# Designing a minibinder for a DUF3501 family protein

Our target is a DUF3501 family protein from Acidobacteriota.

Target sequence: MNLVFDPATELARYETRQALLGRQAALRLELAEGITFQPETAESVEDQVVETLWAEGLTLETAPAEDVVEARASFAVLAPRREHGGRSVVATLFLGFPDAVRDAKLAALQRFPDQLRLELSDGSLAAPAVDRGAAGPEDRLPAVLALRFFLPDGCRIAALVSNHAVVPGRWSAPPTWDAWPS

Starting binder: MKLKKIYIRILDDIPLDYFKKIREFFKEYKEKEKKIKNEKERKKVIKELAKKYKLPIFLDGGIIVFKDKN

Predicted complex (target, then binder):
């Protein structure tokens, strides 16, 4: 494995990533200090594949095909999907707390991911399928989780809501979320 | 025990020199990875390297999230 990129390749990767940040940030909600709700799109999933290969010193062009297949399989859980009667979308929940307080903060947020809902345009609430990750700790809430929501045909997303005692709230869907399911 | 695959997330707009530090972090990590025996040791190595390169991170399971500096 060769971890050395030439300077032009590194600069191009930097510039591509910086250009994507605005689009990704426009979907993001900051629910509380250290708590970030990040919708995932086909573009963000592809970028995760590229970024993982980059960390290994590879590009899509230089990587063995099996490495690309493995990377795509690893991030498939984040991809939007057409499903029977609708589609599903994924958001990543980041619980980014300093090491000194992380265990206490995560303990206080037990069941928080399971208590998030997307409020849909017909007034119904979509509960997430919570993916804690195969690699996550089994005895506490992981700090990074995927939440998959099913959206019936014809419904738009009006808000994200939480009934959790520590982080209650309703966050109106940004206009950018109209493009999230695609 | 096999080591889990590491995934990265860079959440914030970062300066070019910060991005270059992340590359140096991974270059050194990949050399040290060869001698890592378990997930506990890996976590220690990642945290030591993040400190060496002055990269604010949080780490959980097989995911390293790079944050901007504050």
């Amino acid at each position: 494995m060769n971890l050395v990129f030439d300077p032009a390749t590194e600069l191009a990767r930097y510039e591509t990533r910086q250009a994507l940040l605005g689009r990704q940030a426009a979907l993001r909600l900051e629910l509380a200090e250290g708590i970030t709700f990040q919708p995932e799109t086909a573009e963000s999933v592809e970028d995760q594949v590229v970024e993982t290969l980059w960390a290994e010193g590879l590009t899509l062009e230089t990587a063995p095909a099996e490495d690309v297949v493995e990377a795509r399989a690893s991030f498939a859980v984040l991809a939007p999907r057409r499903e029977h009667g609708g589609r599903s979308v994924v958001a990543t929940l980041f619980l980014g707390f300093p090491d000194a307080v992380r265990d206490a903060k995560l303990a206080a947020l037990q069941r928080f991911p399971d208590q998030l809902r997307l409020e849909l345009s017909d007034g119904s609430l979509a509960a997430p399928a919570v993916d804690r990750g195969a690699a996550g700790p089994e005895d506490r809430l992981p700090a990074v989780l995927a939440l998959r929501f099913f959206l019936p045909d014809g419904c738009r997303i009006a808000a994200l809501v939480s009934n959790h005692a520590v982080v209650p709230g309703r966050w109106s869907a940004p206009p950018t979320w109209d493009a999230w399911p695609s | 025990m096999k080591l889990k695959k590491i995934y990265i997330r860079i959440l914030d707009d970062i300066p070019l020199d910060y991005f270059k530090k992340i590359r140096e972090f991974f270059k050194e990590y990949k050399e040290k990875e060869k001698k890592i025996k378990n997930e506990k040791e890996r976590k220690k190595v990642i945290k030591e390297l993040a400190k060496k390169y002055k990269l604010p991170i949080f780490l959980d399971g097989g995911i390293i999230v790079f944050k901007d500096k504050n």

Every structure and outcome here is a computed prediction, plausible but unmeasured.

## The binder's strands and first helix

We begin with binder Pro15 to Lys, Leu16 to Glu and Asp60 to Gly. What they produce is far weaker predicted binding. Leu16 originally rests on target Tyr14, which Pro15 grazes, and Asp60 pairs with target Arg140. The candidate has no reliable placement, so we can only suspect that this packing and pairing matter.

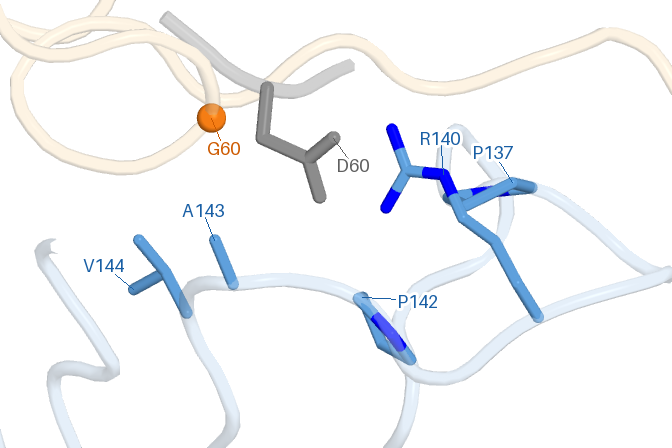
Asp60 to Gly, overlaid on the earlier pose near target Arg140 and Ala143, with the old residue gray, the new orange and the target blue. Throughout, dashed lines are the polar contacts of just the one model drawn; the discussion ignores those that don't recur across predictions.

Once Ile8 to Met, Leu11 to Phe and Ile14 to Ser are in the starting binder, affinity is expected to be lower. The binder shifts, and these positions lose their backbone hydrogen bonds to target Gln48, Arg28, Tyr14 and Gln18. Notice that changing side chains can cost us backbone contacts.

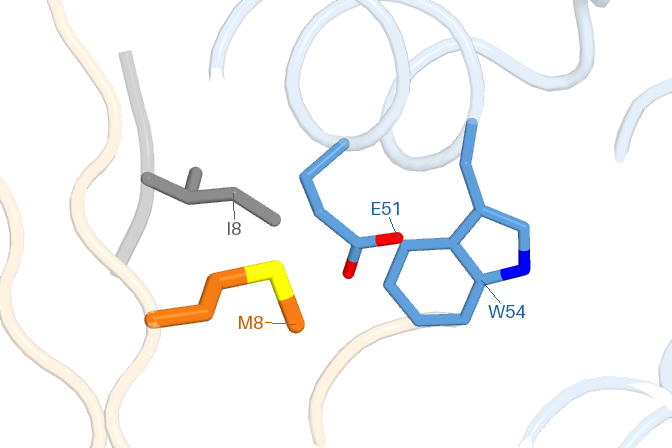
Ile8 to Met beside target Glu51 and Trp54, with the old binder overlaid on the new pose.

Consider Arg23 to Gly with Lys30 to Ser, which tends to worsen modelled binding. The helix gives up salt bridges to target Glu10 and Glu56, and most of its packing around target Phe5 and Trp54. Ser30 reaches target Leu3, apparently too little compensation.

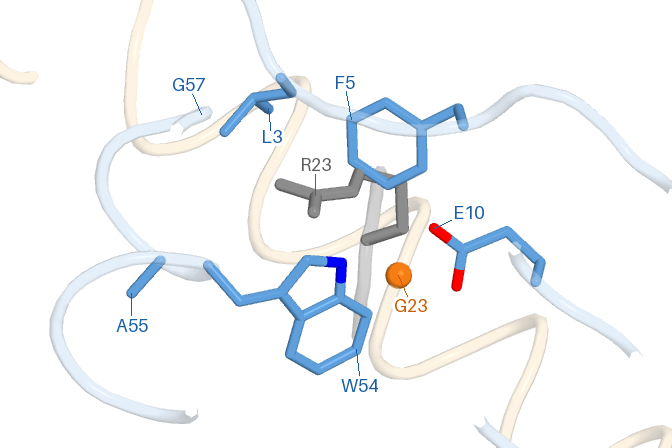
Arg23 to Gly near target Phe5, Glu10 and Trp54.

What Leu11 to Phe and Gly61 to Leu produce is much weaker predicted binding. Phe11 keeps leucine's contacts, and Leu61 adds packing against target Ala135 and Pro142. But binder Phe58 leaves target Ala143, and Leu59 loses its backbone bond to target Arg102. Perhaps bulk in the loop disturbs the adjoining strand.

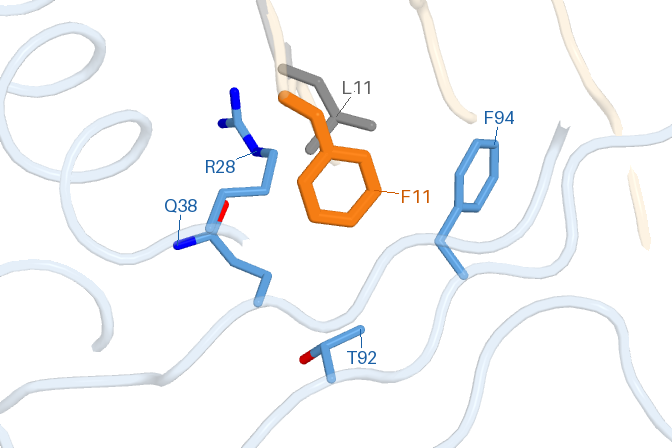
Leu11 to Phe near target Arg28 and Phe94.

With Tyr7 to Lys, Asp12 to Gly and Gly62 to Asn in the sequence, computed affinity is higher. Lys7 still lies against target Phe75 and adds a hydrogen bond to the backbone of target Ser74, plausibly because lysine combines a greasy stem with a polar tip. Gly12 and Asn62 contact little, while binder Lys5, Arg9 and Ile10 gain target Asp67, Thr92 and Leu21, respectively. We can't single out one substitution, and all three enter the working design.

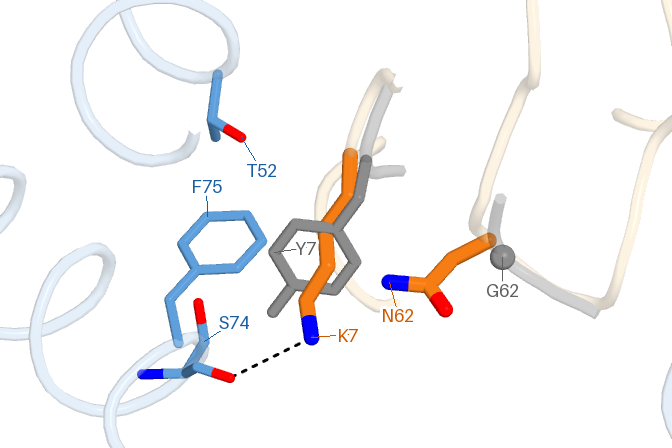
Tyr7 to Lys and Gly62 to Asn, with target Thr52, Ser74 and Phe75.

## Around target Tyr14, Leu21 and Trp54

Now take Gly12 to Leu, Ile22 to Leu and Lys30 to Gln, which together worsen predicted binding. Leu12 meets target Leu21 while binder Ile10 loses it, and Leu22 stays on target Trp54. Gln30 trades the salt bridge with target Glu56 for a bond to the backbone of target Ala55. Binder Lys7 also loses its hydrogen bond, so the cost may be spread around.

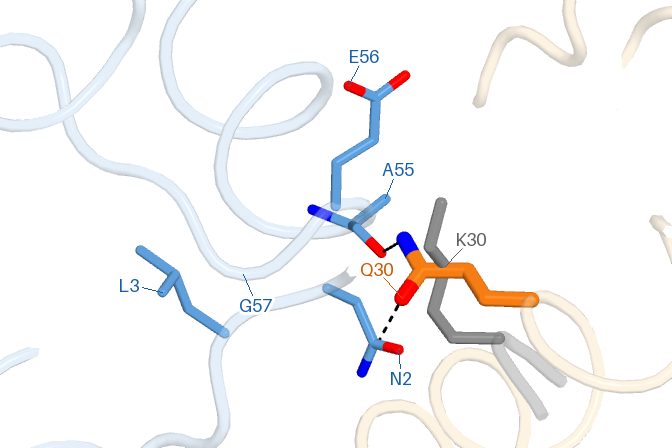
Lys30 to Gln near target Ala55 and Glu56.

Ile14 to Leu with Phe58 to Tyr produces weaker modelled binding. Tyr58 keeps the ring's contacts with target Phe94, Gly96 and Ala143. Leu14, however, loses a backbone bond to target Gln18 and packing against target Leu21. That is the visible loss, though burying tyrosine's hydroxyl could also cost something.

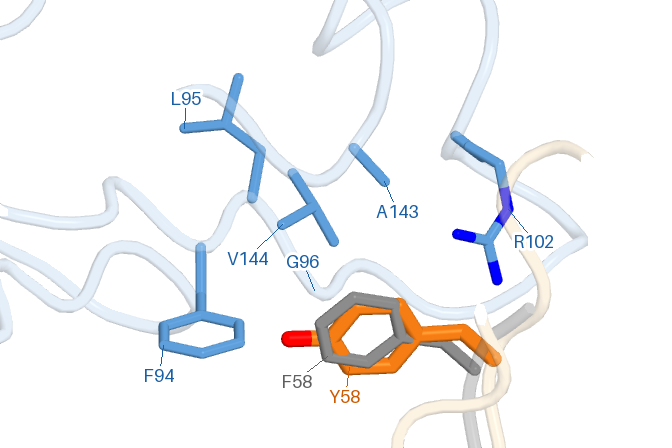
Phe58 to Tyr among target Phe94, Gly96 and Ala143.

Once Ile6 to Asp, Pro15 to Leu and Arg23 to Glu are in, expected affinity is far lower. The first two positions start with only glancing contacts, whereas Arg23 pairs with target Glu10. Charge repulsion is a tempting explanation, but we have no trustworthy structure to check it against.

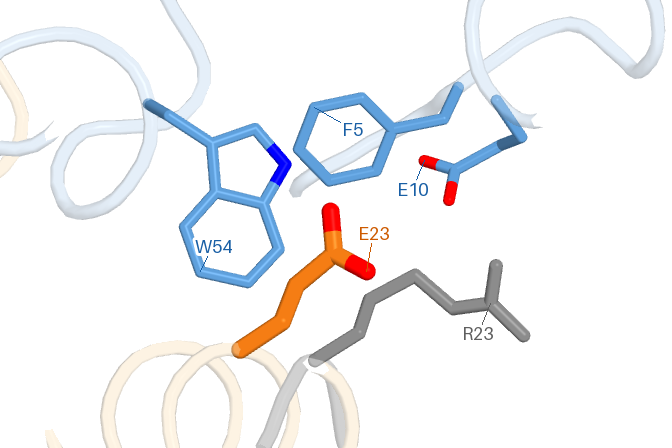
Arg23 to Glu, overlaid on the earlier pose beside target Phe5, Glu10 and Trp54.

Consider Ile6 to His, Ile14 to Thr and Leu16 to Tyr, which tend to weaken predicted binding. His6 stays peripheral, and Tyr16 preserves the contacts with target Tyr14. Thr14 loses the backbone bond to target Gln18, and binder Ile8 comes off target Glu51 and Trp54. Either loss could contribute.

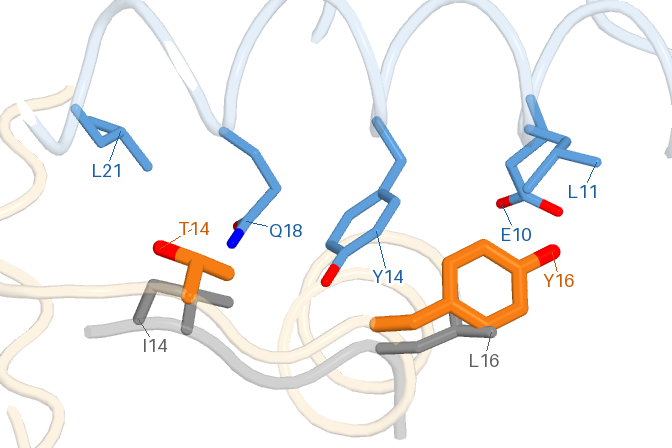
Ile14 to Thr and Leu16 to Tyr near target Tyr14, Gln18 and Leu21.

What Gly12 to Leu, Ile14 to Gly and Pro15 to Lys produce is essentially unaltered computed binding. Position 14 switches its backbone bond from target Gln18 to target Tyr14, and the other two remain marginal. Binder Lys7 and Ile10 lose contacts, perhaps offset by gains such as a salt bridge from binder Lys67 to target Glu30. We keep the working design.

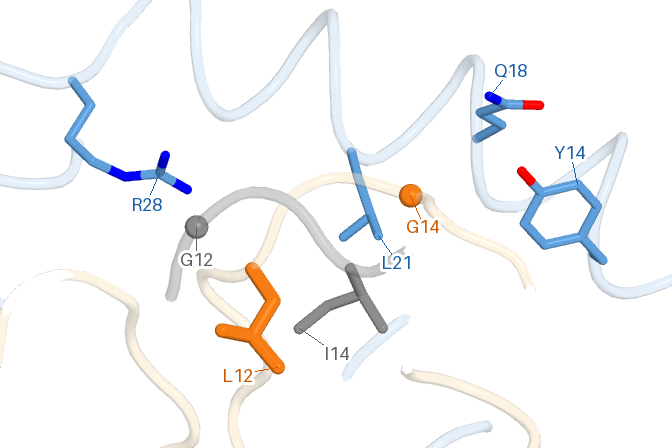
Ile14 to Gly and Gly12 to Leu near target Tyr14, Gln18, Leu21 and Arg28.

With Ile10 to Leu and Arg23 to Glu in place, predicted affinity is about the same. Glu23 faces a like charge at target Glu10 instead of pairing with it, but hydrogen-bonds to target Trp54. Position 10 moves from target Leu21 to target Glu51 and Trp54, possibly compensating. So that salt bridge seems dispensable in this combination. Neither substitution is kept.

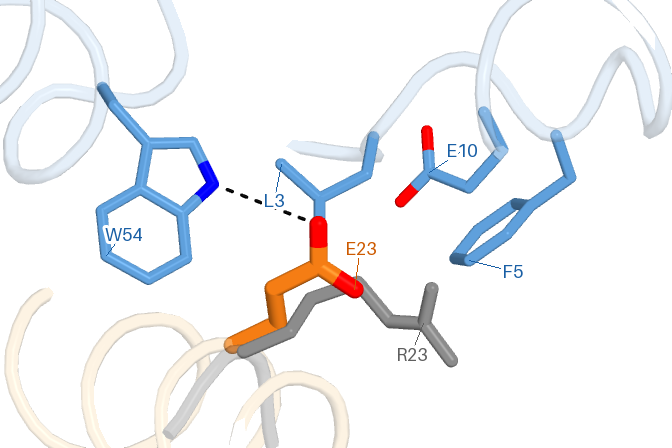
Arg23 to Glu beside target Glu10 and Trp54.

## The target's Phe94 surface and acidic patches

Take Lys4 to Met with Leu11 to Val, which greatly worsens modelled binding. Position 4 had little contact to lose. Val11 retains target Arg28 and Phe94 but no longer reaches target Thr36, and binder Lys7 and Ile10 lose contacts too. Valine may be too short, though these losses hardly explain so large a drop.

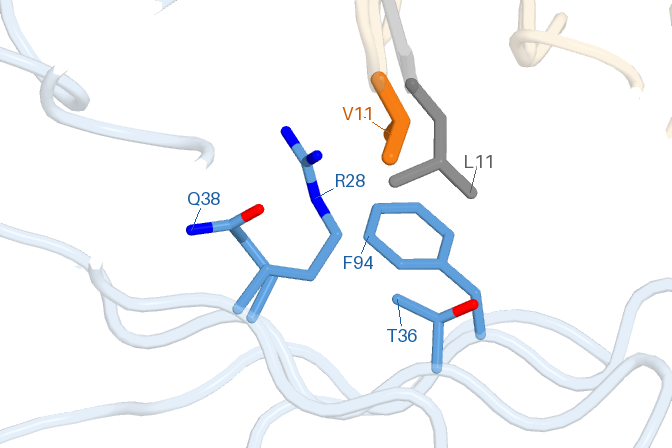
Leu11 to Val near target Arg28, Thr36 and Phe94.

Phe19 to Tyr, Phe26 to Tyr and Asp60 to Val produce far weaker predicted binding. In the working design, Phe19 nestles against target Arg13, Tyr14 and Trp54, Phe26 covers target Ala55, and Asp60 pairs with target Arg102. Added hydroxyls or the missing charge might be responsible, but the candidate cannot be placed with confidence.

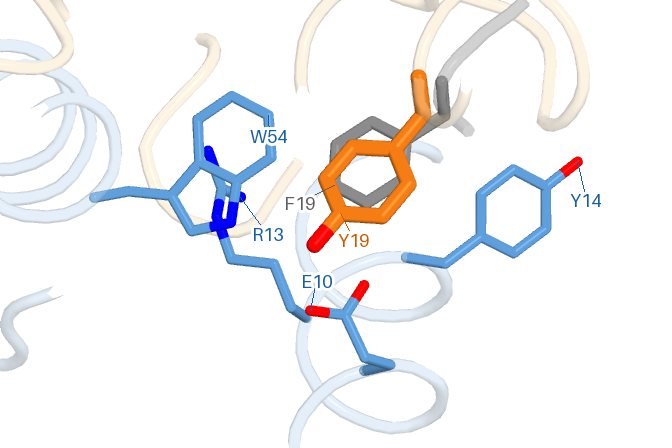
Phe19 to Tyr, overlaid on the earlier pose near target Arg13, Tyr14 and Trp54.

Once Lys5 to Ser and Leu16 to Val are in the sequence, affinity is expected to fall. Serine cannot replace lysine's salt bridges to target Asp67 and Glu70. Val16 still touches target Tyr14 but loses the backbone bond to it, and binder Lys7 lets go of target Ser74. The missing charge is a likely contributor.

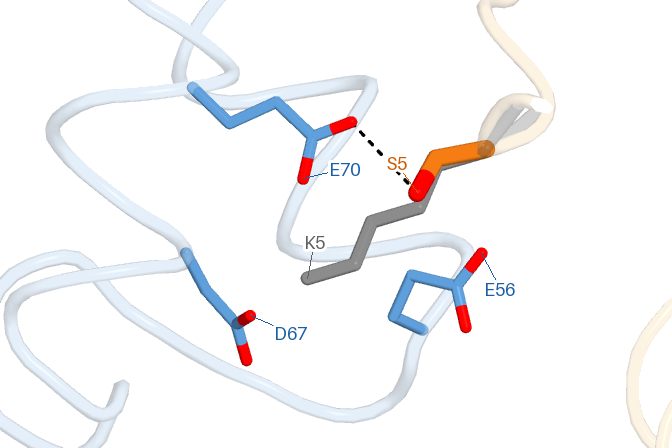
Lys5 to Ser near target Glu56, Asp67 and Glu70.

Consider Ile6 to Thr, Gly12 to Ser and Val65 to Ala, which sharply worsen computed binding. Positions 6 and 12 contact little before or after, and Ala65 still meets target Phe94, presumably covering less of it. The damage may be partly indirect, since binder Lys5 loses target Asp67 and binder Ile8 loses target Glu51 and Trp54.

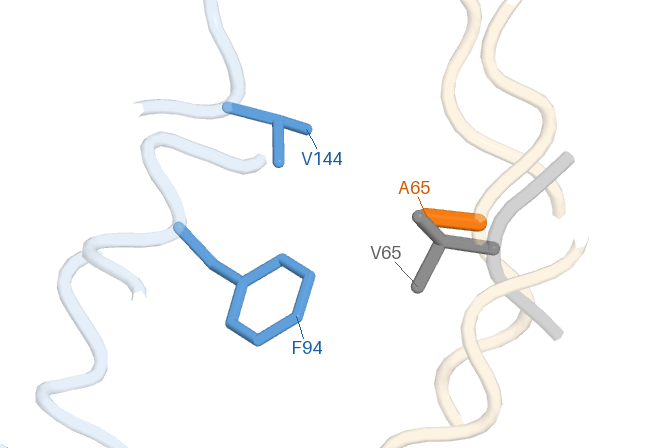
Val65 to Ala beside target Phe94 and Val144.

## Around target Ala55 and Glu56

What Lys4 to Arg and Lys30 to His produce is tighter predicted binding. Arg4, like lysine, only brushes target Ala134. His30 exchanges the salt bridge with target Glu56 for a hydrogen bond to the backbone of target Ala55, where binder Ile8 now packs. Binder Glu33 also no longer crowds target Glu56, which may ease repulsion. Each of these changes appears in a poorer candidate too, so the explanation is incomplete. Both substitutions join the working design.

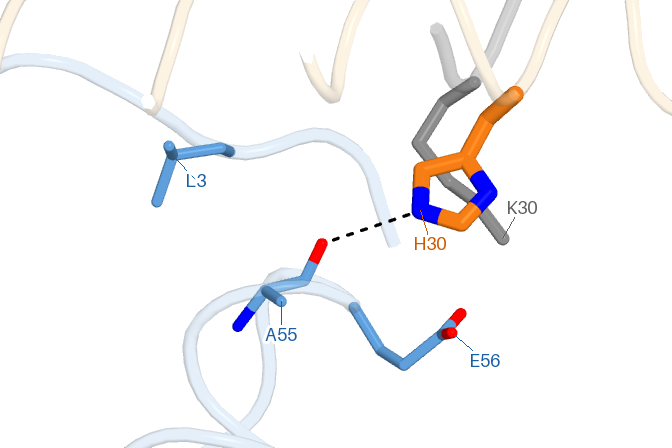
Lys30 to His near target Leu3, Ala55 and Glu56.

With Ile10 to Ala, Arg23 to Lys and His30 to Lys, expected affinity is much lower. Lys23 keeps the bridge to target Glu10 but loses target Phe5, and Lys30 returns to target Glu56. Ala10 gives up target Leu21 and Glu51, while binder Phe19 leaves target Arg17 and Leu21. Salt bridges apparently cannot make up for this lost packing.

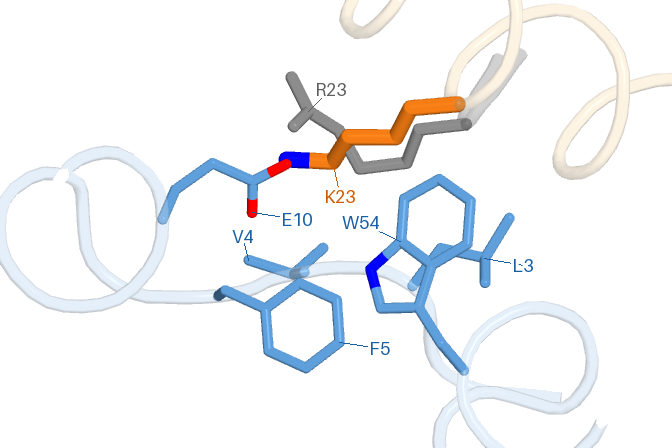
Arg23 to Lys near target Phe5, Glu10 and Trp54.

## The whole interface

The best design carries Lys4 to Arg, Tyr7 to Lys, Asp12 to Gly, Lys30 to His and Gly62 to Asn. It is predicted to bind far better than the start, with a confidently modelled interface.

Final binder: MKLRKIKIRILGDIPLDYFKKIREFFKEYHEKEKKIKNEKERKKVIKELAKKYKLPIFLDGNIIVFKDKN

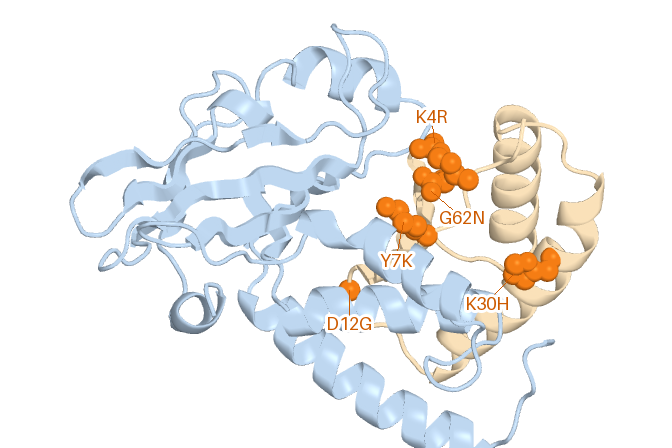
The final complex, with the target pale blue, the binder pale orange and the substituted side chains as orange spheres.

So what does this target want? Our substitutions come in groups, so each preference is an inference. Along the binder's first strand, the predictions favor full-sized aliphatic side chains at 8, 10 and 11. Just before and among them, they favor positive charges: Lys5 for target Asp67 and Glu70, Lys7 for the backbone of target Ser74, and Arg9 for target Glu40.

On the helix, they favor hydrophobic Leu16, Phe19, Ile22 and Phe26 over target Tyr14, Trp54 and Ala55, with a long polar residue at 23 and histidine at 30. Binder Phe58 and Val65 cover target Phe94, while Asp60 holds the loop around target Ala143.

The predictions discourage shrinking binder positions 10, 11 or 65, putting a ring at 11, adding bulk at 61, adding hydroxyls to the interface phenylalanines, or removing Lys5 or Asp60. Above all, they favor new contacts that leave the existing packing largely intact.